User: What surface does this minibinder cover on its target, a betaproteobacterial 4-hydroxybenzoyl-CoA thioesterase?

Target: MKPSRLEFVVDFADCDPARIVYYPRYFEWFDRATERLFRERGLAWPELWAQYRLAGFPIVDAAAKFLGPSRFGDHIIIESWIGEWRNKLFQVQHRVINADQTVVEGHELRVWALRDPVNPEGMKAGPIPMEIRARFEE

Starting binder: EVMSVNLTDEKFEKAKEYVKKHGSPEALKRLEKIIENYKKYRFEKGSDAFFKFFDDLHYFFKEYPDLYEKLFKILFFS

Backbone model:
């Protein structure tokens, strides 16, 4: 499986009082990287939501190991890939690269969440279609 | 060290107790609002509630930097 790449420069607004990247910001970046991973395989989220009647991919668990800091002005590369498919859940893995060094390793666990036909504001986990999973195996 | 995003009521109460003791009434009121907004929407808004909580908390720490180190550990490190 080939990782997707999301590249950008750390903004001052991303940094904590100690002037390094505010650690929870990485999880927001991983969310953007996950959207990119899907988009690159022809699975842009607005169209995917409509086609499969999805409420979205809510995050139900997340963790990261911080190996080194990043600072304002640093050029960040986030590599992302699917680490595991379950029946109704999938795990996205991320590696943050700064100056050719891995500085963060992270993951989140997401739900394939269908719109609830009974409660229009609700959602219900459903089985992930095999054709979706197949898009990440090539 | 591994940061885990598993926000429990116990962590929220410890965070409020810390700010009550070491912060101002204004800081406590603001933290309480941040927490209550997250709890209200965490099952309805999915990731948006989660990222909003992080963003609100980020601004809180910029405004009350003296609280940052300990409060962050209470919320995100066991």
């Amino acid at each position: 499986m080939k990782p997707s790449r999301l590249e950008f420069v750390v903004d001052f607004a991303d940094c904590d009082p100690a002037r390094i990247v505010y650690y929870p910001r990485y999880f927001e970046w991983f969310d953007r990287a996950t959207e990119r991973l899907f988009r690159e395989r022809g699975l842009a989220w607005p169209e995917l939501w409509a086609q499969y009647r999805l409420a979205g991919f809510p995050i139900v668990d997340a963790a990261a190991k911080f190996l080194g800091p990043s600072r304002f002005g640093d050029h960040i590369i986030i590599e992302s890939w699917i680490g595991e498919w379950r029946n109704k859940l999938f795990q996205v893995q991320h590696r943050v690269i700064n100056a050719d060094q891995t500085v963060v390793e992270g993951h989140e666990l997401r739900v394939w969440a269908l719109r609830d036909p009974v409660n229009p504001e609700g959602m219900k986990a459903g089985p992930i279609p095999m054709e979706i999973r197949a898009r990440f195996e090539e | 060290e591994v940061m885990s995003v598993n926000l429990t009521d116990e962590k929220f109460e410890k965070a409020k107790e810390y700010v009550k003791k070491h912060g101002s009434p204004e800081a406590l009121k603001r933290l309480e609002k941040i927490i209550e907004n997250y709890k209200k929407y965490r099952f309805e808004k999915g990731s948006d509630a989660f990222f909003k909580f992080f963003d609100d908390l980020h601004y809180f720490f910029k405004e009350y930097p003296d609280l940052y180190e300990k409060l962050f550990k209470i919320l995100f490190f066991s």

Expert: It covers a ring-rich patch formed by target Y22, Y23, P24 and F27, flanked by charged residues, a loop around P17 and a strand from A62 to F66. The binder's first strand pairs with that strand, while its third and fourth helices cover the patch and loop. All structures and outcomes here are computed, with no experimental confirmation.

User: Can a variant with binder edits F51->G and D55->S out-bind the start?

Expert: No, it is predicted to tie, so the start remains the working design. The third helix gives up F51's packing against target F27, E28 and D31, and D55's salt bridge to target R25. Both smaller replacements merely graze target E28. The contacts don't explain why these losses are tolerated.

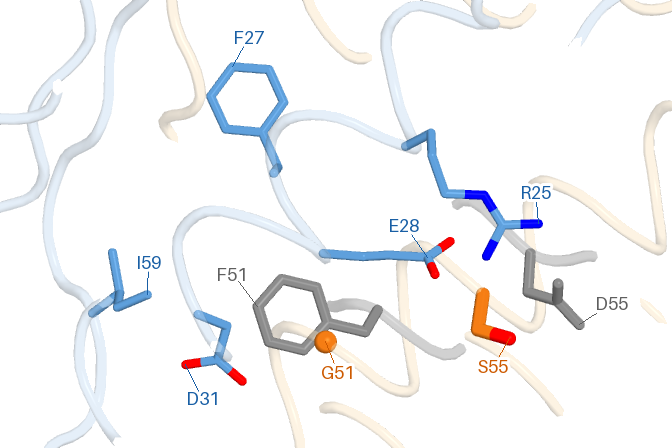
Binder edits F51->G and D55->S, with old side chains gray, new ones orange, and target R25, F27, E28 and D31 blue. Each close-up shows one of several predicted models, with close polar atoms joined by dashes; the text goes by what most predictions agree on, which may be fewer bonds.

User: Evaluate the effect of M3->F with F51->Y on affinity.

Expert: Predicted affinity decreases. Binder M3, in the first strand, nestles against target P24, F27 and F66, and binder F51 also meets that F27. Bulkier replacements may crowd this area, but the variant has no reliable placement, and neither edit can be blamed alone.

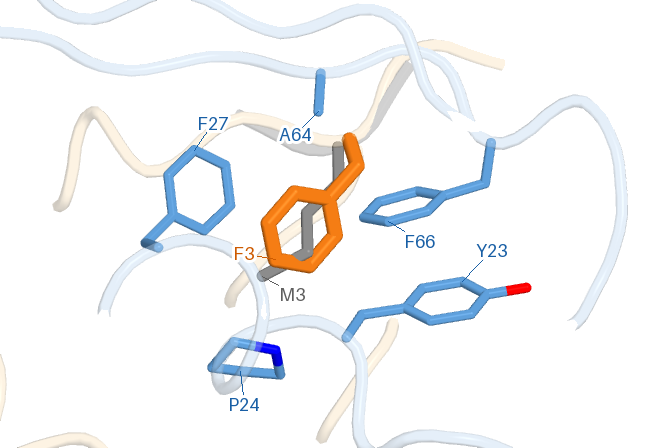
M3->F with target P24, F27 and F66.

User: Identify the impact of G46->Y on binding strength.

Expert: Modelled binding strength is essentially unaffected, so glycine stays. This binder loop position only brushes target P58 with either residue, so the added ring seems to find nothing to grip.

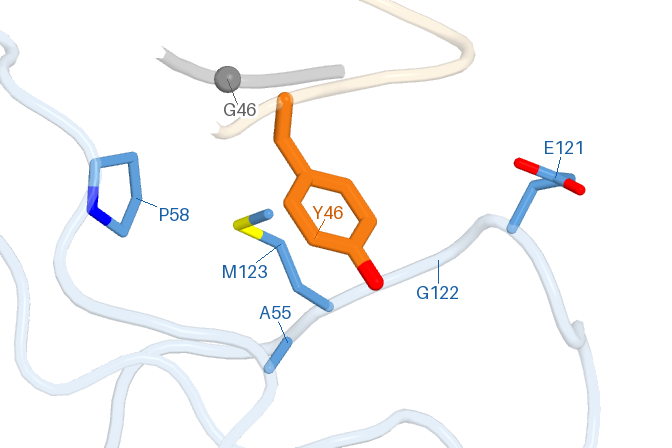
G46->Y with target A55 and P58.

User: Is F54->Y a help, a hindrance or neither?

Expert: A predicted hindrance. Binder F54, in the third helix, rests against target P24 and F27 while its backbone hydrogen-bonds to target Y22. An added hydroxyl may be hard to bury on that nonpolar surface, though the variant's placement is uncertain.

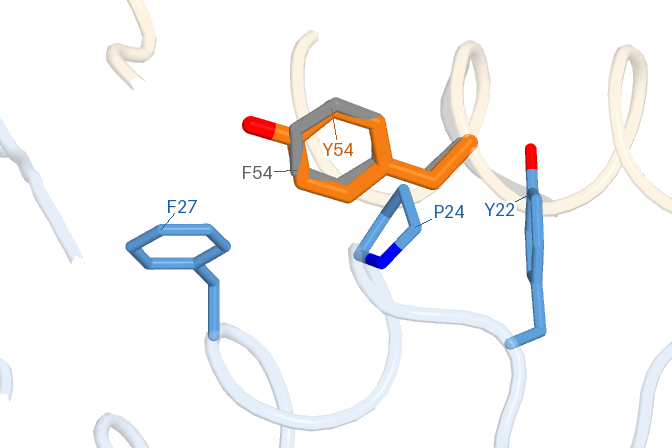
F54->Y with target Y22, P24 and F27.

User: Can the F43->N variant out-bind the working design?

Expert: Yes, it is predicted to, and the edit is carried forward. Neither residue at this second-helix position keeps a steady hold on the target, so the contacts leave the gain unexplained.

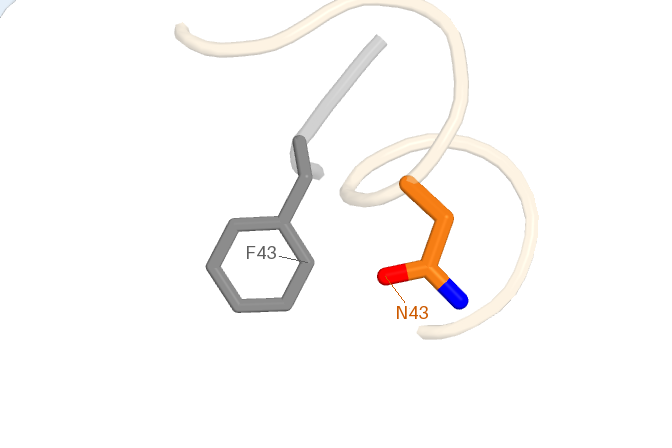
F43->N, with no target residue near enough to draw.

User: How does F54->Y with H58->M affect affinity?

Expert: Computed affinity falls sharply. Binder H58, in the third helix, lies against target Y22 and hydrogen-bonds to target R25 and the backbone of C15. Methionine lacks histidine's polar nitrogens, which may compound the cost of tyrosine at binder position 54. No dependable bound arrangement emerges to check this.

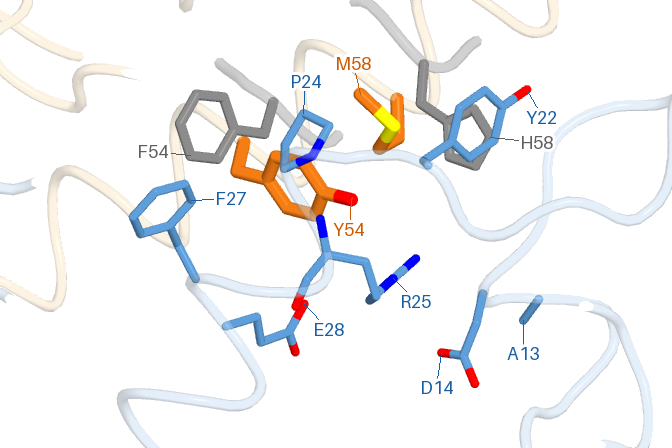
F54->Y and H58->M with target Y22, P24, R25 and F27.

User: What does H58->N alone do to binding strength?

Expert: Predicted binding strength drops greatly, and the binder cannot be placed with confidence. Asparagine can hydrogen-bond, so polarity alone seems insufficient. Histidine's reach and ring may be needed to link target C15 and R25 while leaning on Y22.

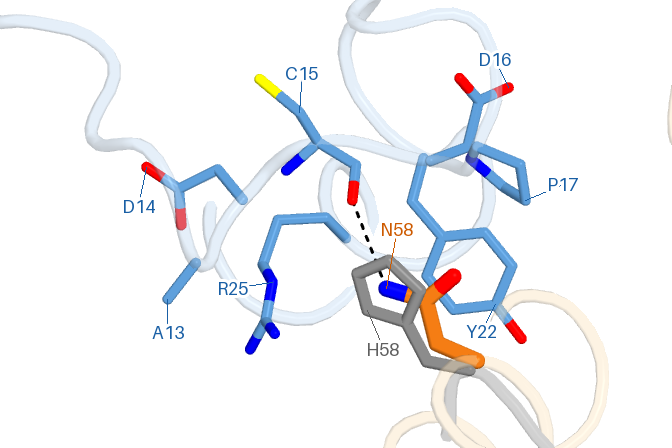
H58->N with target C15, Y22 and R25.

User: What is your verdict on F61->M?

Expert: A hindrance, by prediction. Binder F61, in the third helix, presses against target Y22, which methionine hardly reaches. Binder K62 picks up target P17, but binder Y68 loses its hold on target D16 and P17. The ring may both cover the tyrosine and brace neighboring contacts.

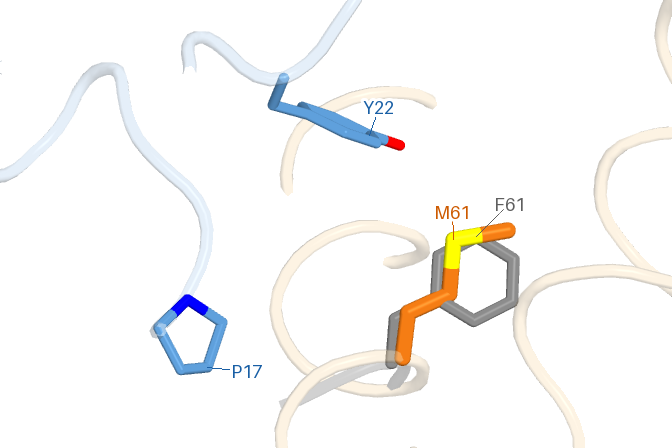
F61->M with target P17 and Y22.

User: Can V2->G with P65->I beat the working design?

Expert: No, it is expected to fall short. In the binder's strand, glycine gives up valine's contact with target K65. In the fourth helix, isoleucine meets target P17 as proline does. A floppier strand is a plausible cause, but the two edits aren't separated.

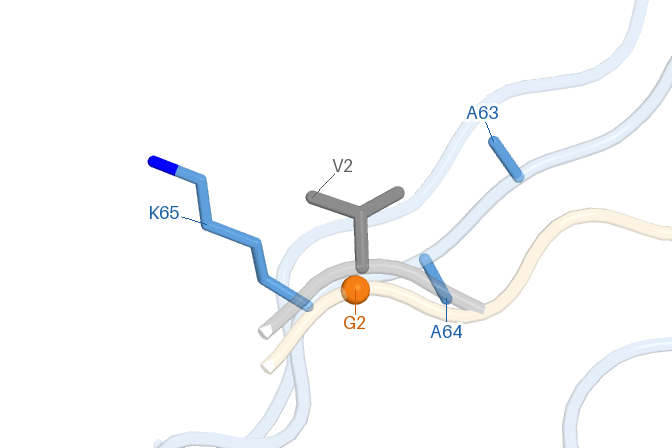
V2->G with target A63, A64 and K65.

User: Evaluate the effect of E1->L on affinity.

Expert: Modelled affinity decreases. Binder E1, at the tip of the strand, only skims target A64, K65 and F66. Leucine adds packing against target Y23 and a backbone hydrogen bond with target F66. Those apparent gains don't account for the result.

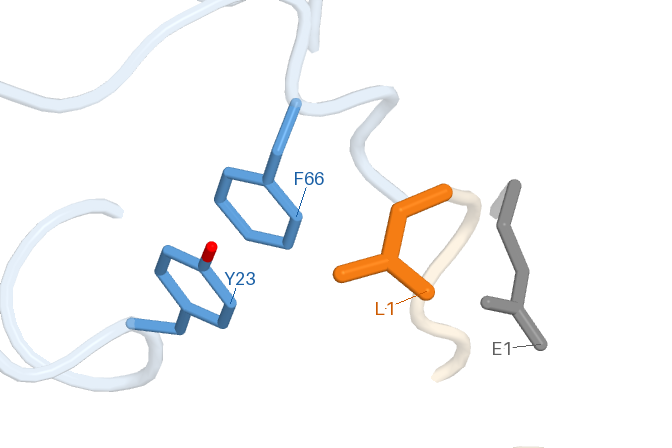
E1->L with target Y23 and F66.

User: Identify the impact of F72->M on binding strength.

Expert: Predicted binding strength increases greatly, and the edit joins F43->N in the working design. In the fourth helix, phenylalanine touches target Y23 and P24, whereas methionine touches Y22 and P24. Binder M3, F61 and Y68 also gain contact with target Y23, P17 and Y22, respectively. A flexible nonpolar chain may let the binder settle around these rings better than a rigid one does.

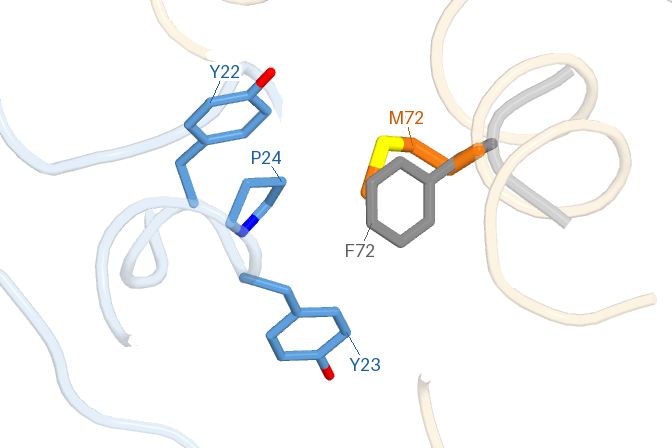
F72->M with target Y22, Y23 and P24.

User: Does E44->I help, hinder or do neither?

Expert: It hinders predicted binding. Neither residue at this second-helix position makes lasting target contact. Elsewhere, binder M72 gains target Y23, but binder F51, H58 and F61 lose target I59, D14 and P17, respectively, suggesting an indirect shift of the third helix.

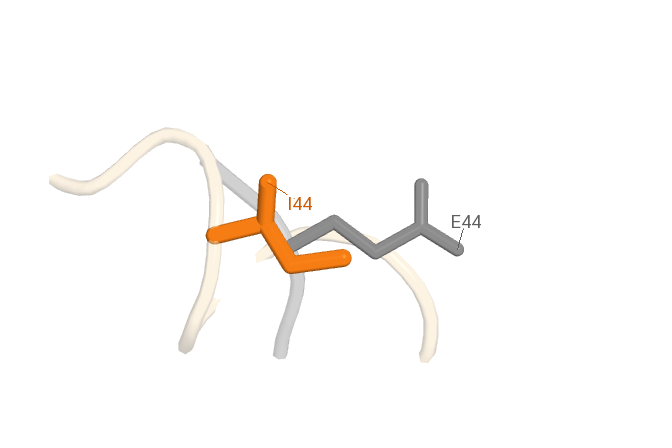
E44->I, with no target residue near enough to draw.

User: Can S4->V with L57->M out-bind the working design?

Expert: Yes, in the prediction it can, and both edits are kept. Before and after, binder position 4 only grazes target A62 and A63, and position 57 grazes target Y22. Contact with target Y23 passes from binder M3 to M72, and binder D55 no longer sits close to the like-charged target E28. Valine may suit the strand and methionine the third helix, but neither earns separate credit.

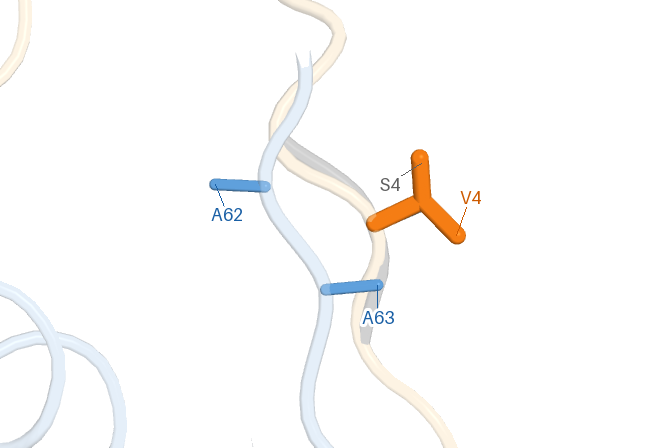
S4->V with target A62 and A63.

User: What is the effect of E1->W with S47->M on affinity?

Expert: Computed affinity decreases steeply. Tryptophan keeps the backbone bond to target F66 and adds packing there. In the third helix, methionine still touches target I59 but loses serine's hydrogen bond to its backbone and the contact with target P58. Binder F50 and F51 also lose target I59, and binder F54 loses target F27. Removing a small polar anchor may unseat the helix, though either edit could be responsible.

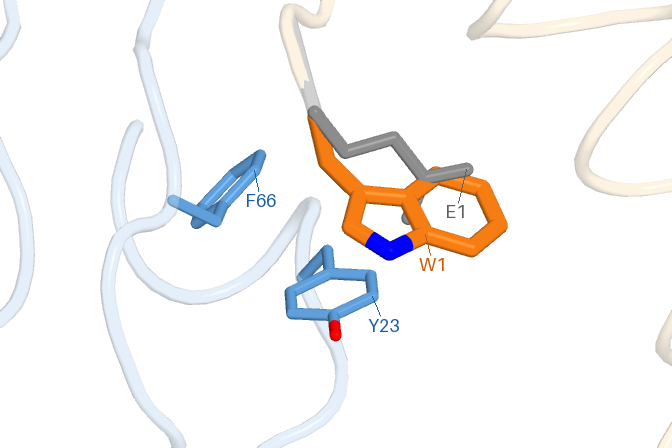
E1->W with target Y23 and F66.

User: How does F51->K change binding strength?

Expert: Expected binding strength falls a long way. Binder F51 now lies against target F27, E28, D31 and I59, whereas lysine scarcely meets E28 and forms no salt bridge. Lost packing may not be the whole story, since glycine here ties when paired with D55->S in the starting design. A long, charged chain beside nonpolar residues may carry its own cost.

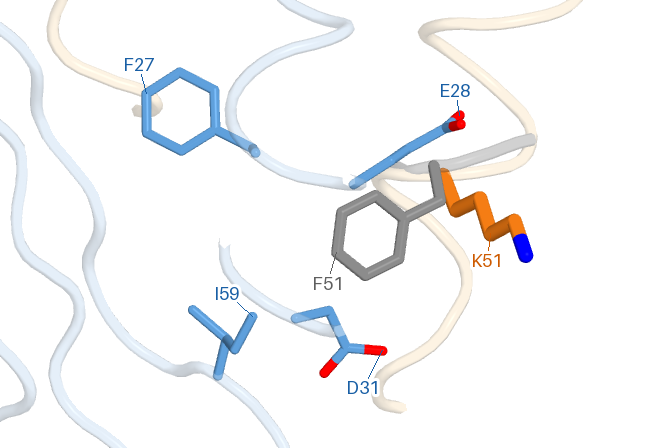
F51->K with target F27, E28, D31 and I59.

User: What is your verdict on F54->Y with H58->N?

Expert: A large predicted hindrance, with no trustworthy placement. The pair alters both the ring facing target P24 and F27 and the histidine linking target C15 and R25. Each edit is unfavorable alone, and combining them brings no rescue.

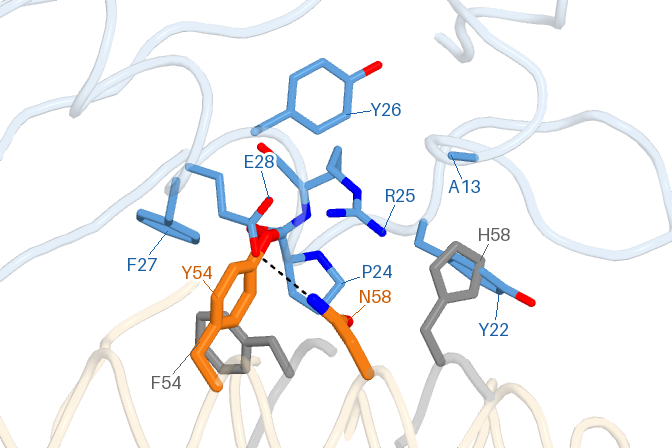
F54->Y and H58->N with target Y22, P24, R25 and F27.

User: Which design ranks best overall?

Expert: The one carrying S4->V, F43->N, L57->M and F72->M. Its interface is confidently modelled, and its predicted binding is far better than the start's.

Final binder: EVMVVNLTDEKFEKAKEYVKKHGSPEALKRLEKIIENYKKYRNEKGSDAFFKFFDDMHYFFKEYPDLYEKLMKILFFS

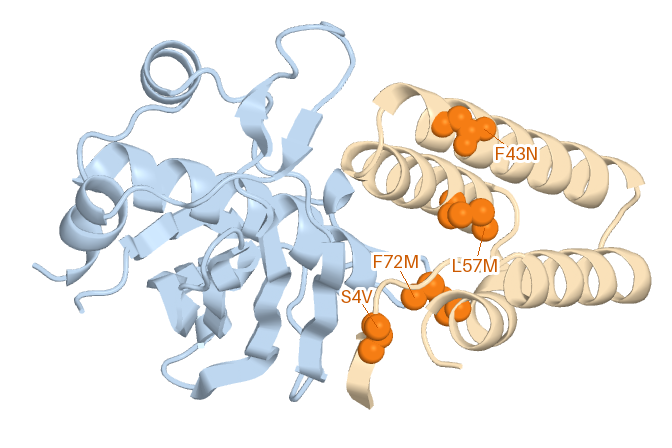
The final complex, with the target pale blue, the binder pale orange and side chains that differ from the start as orange spheres.

User: What does this target want from a binder?

Expert: The predictions favor nonpolar cover over target Y22, P24 and F27, using phenylalanine at binder positions 54 and 61 and flexible methionine at 72. Beside these, they favor histidine at binder position 58 for its ring and its hydrogen bonds to target C15 and R25.

Less directly, paired edits support keeping binder V2 and M3 on the strand that pairs with the target, and small, polar S47 against the backbone of target I59. They also favor binder V4 and M57 together. Away from the interface, binder N43 and E44 are preferred.

The predictions argue against tyrosine at binder position 54, asparagine at 58, methionine at 61, leucine at 1, and lysine at 51 despite the acidic target residues nearby. They appear to reward side chains that fit the central patch more than extra contacts at its edge.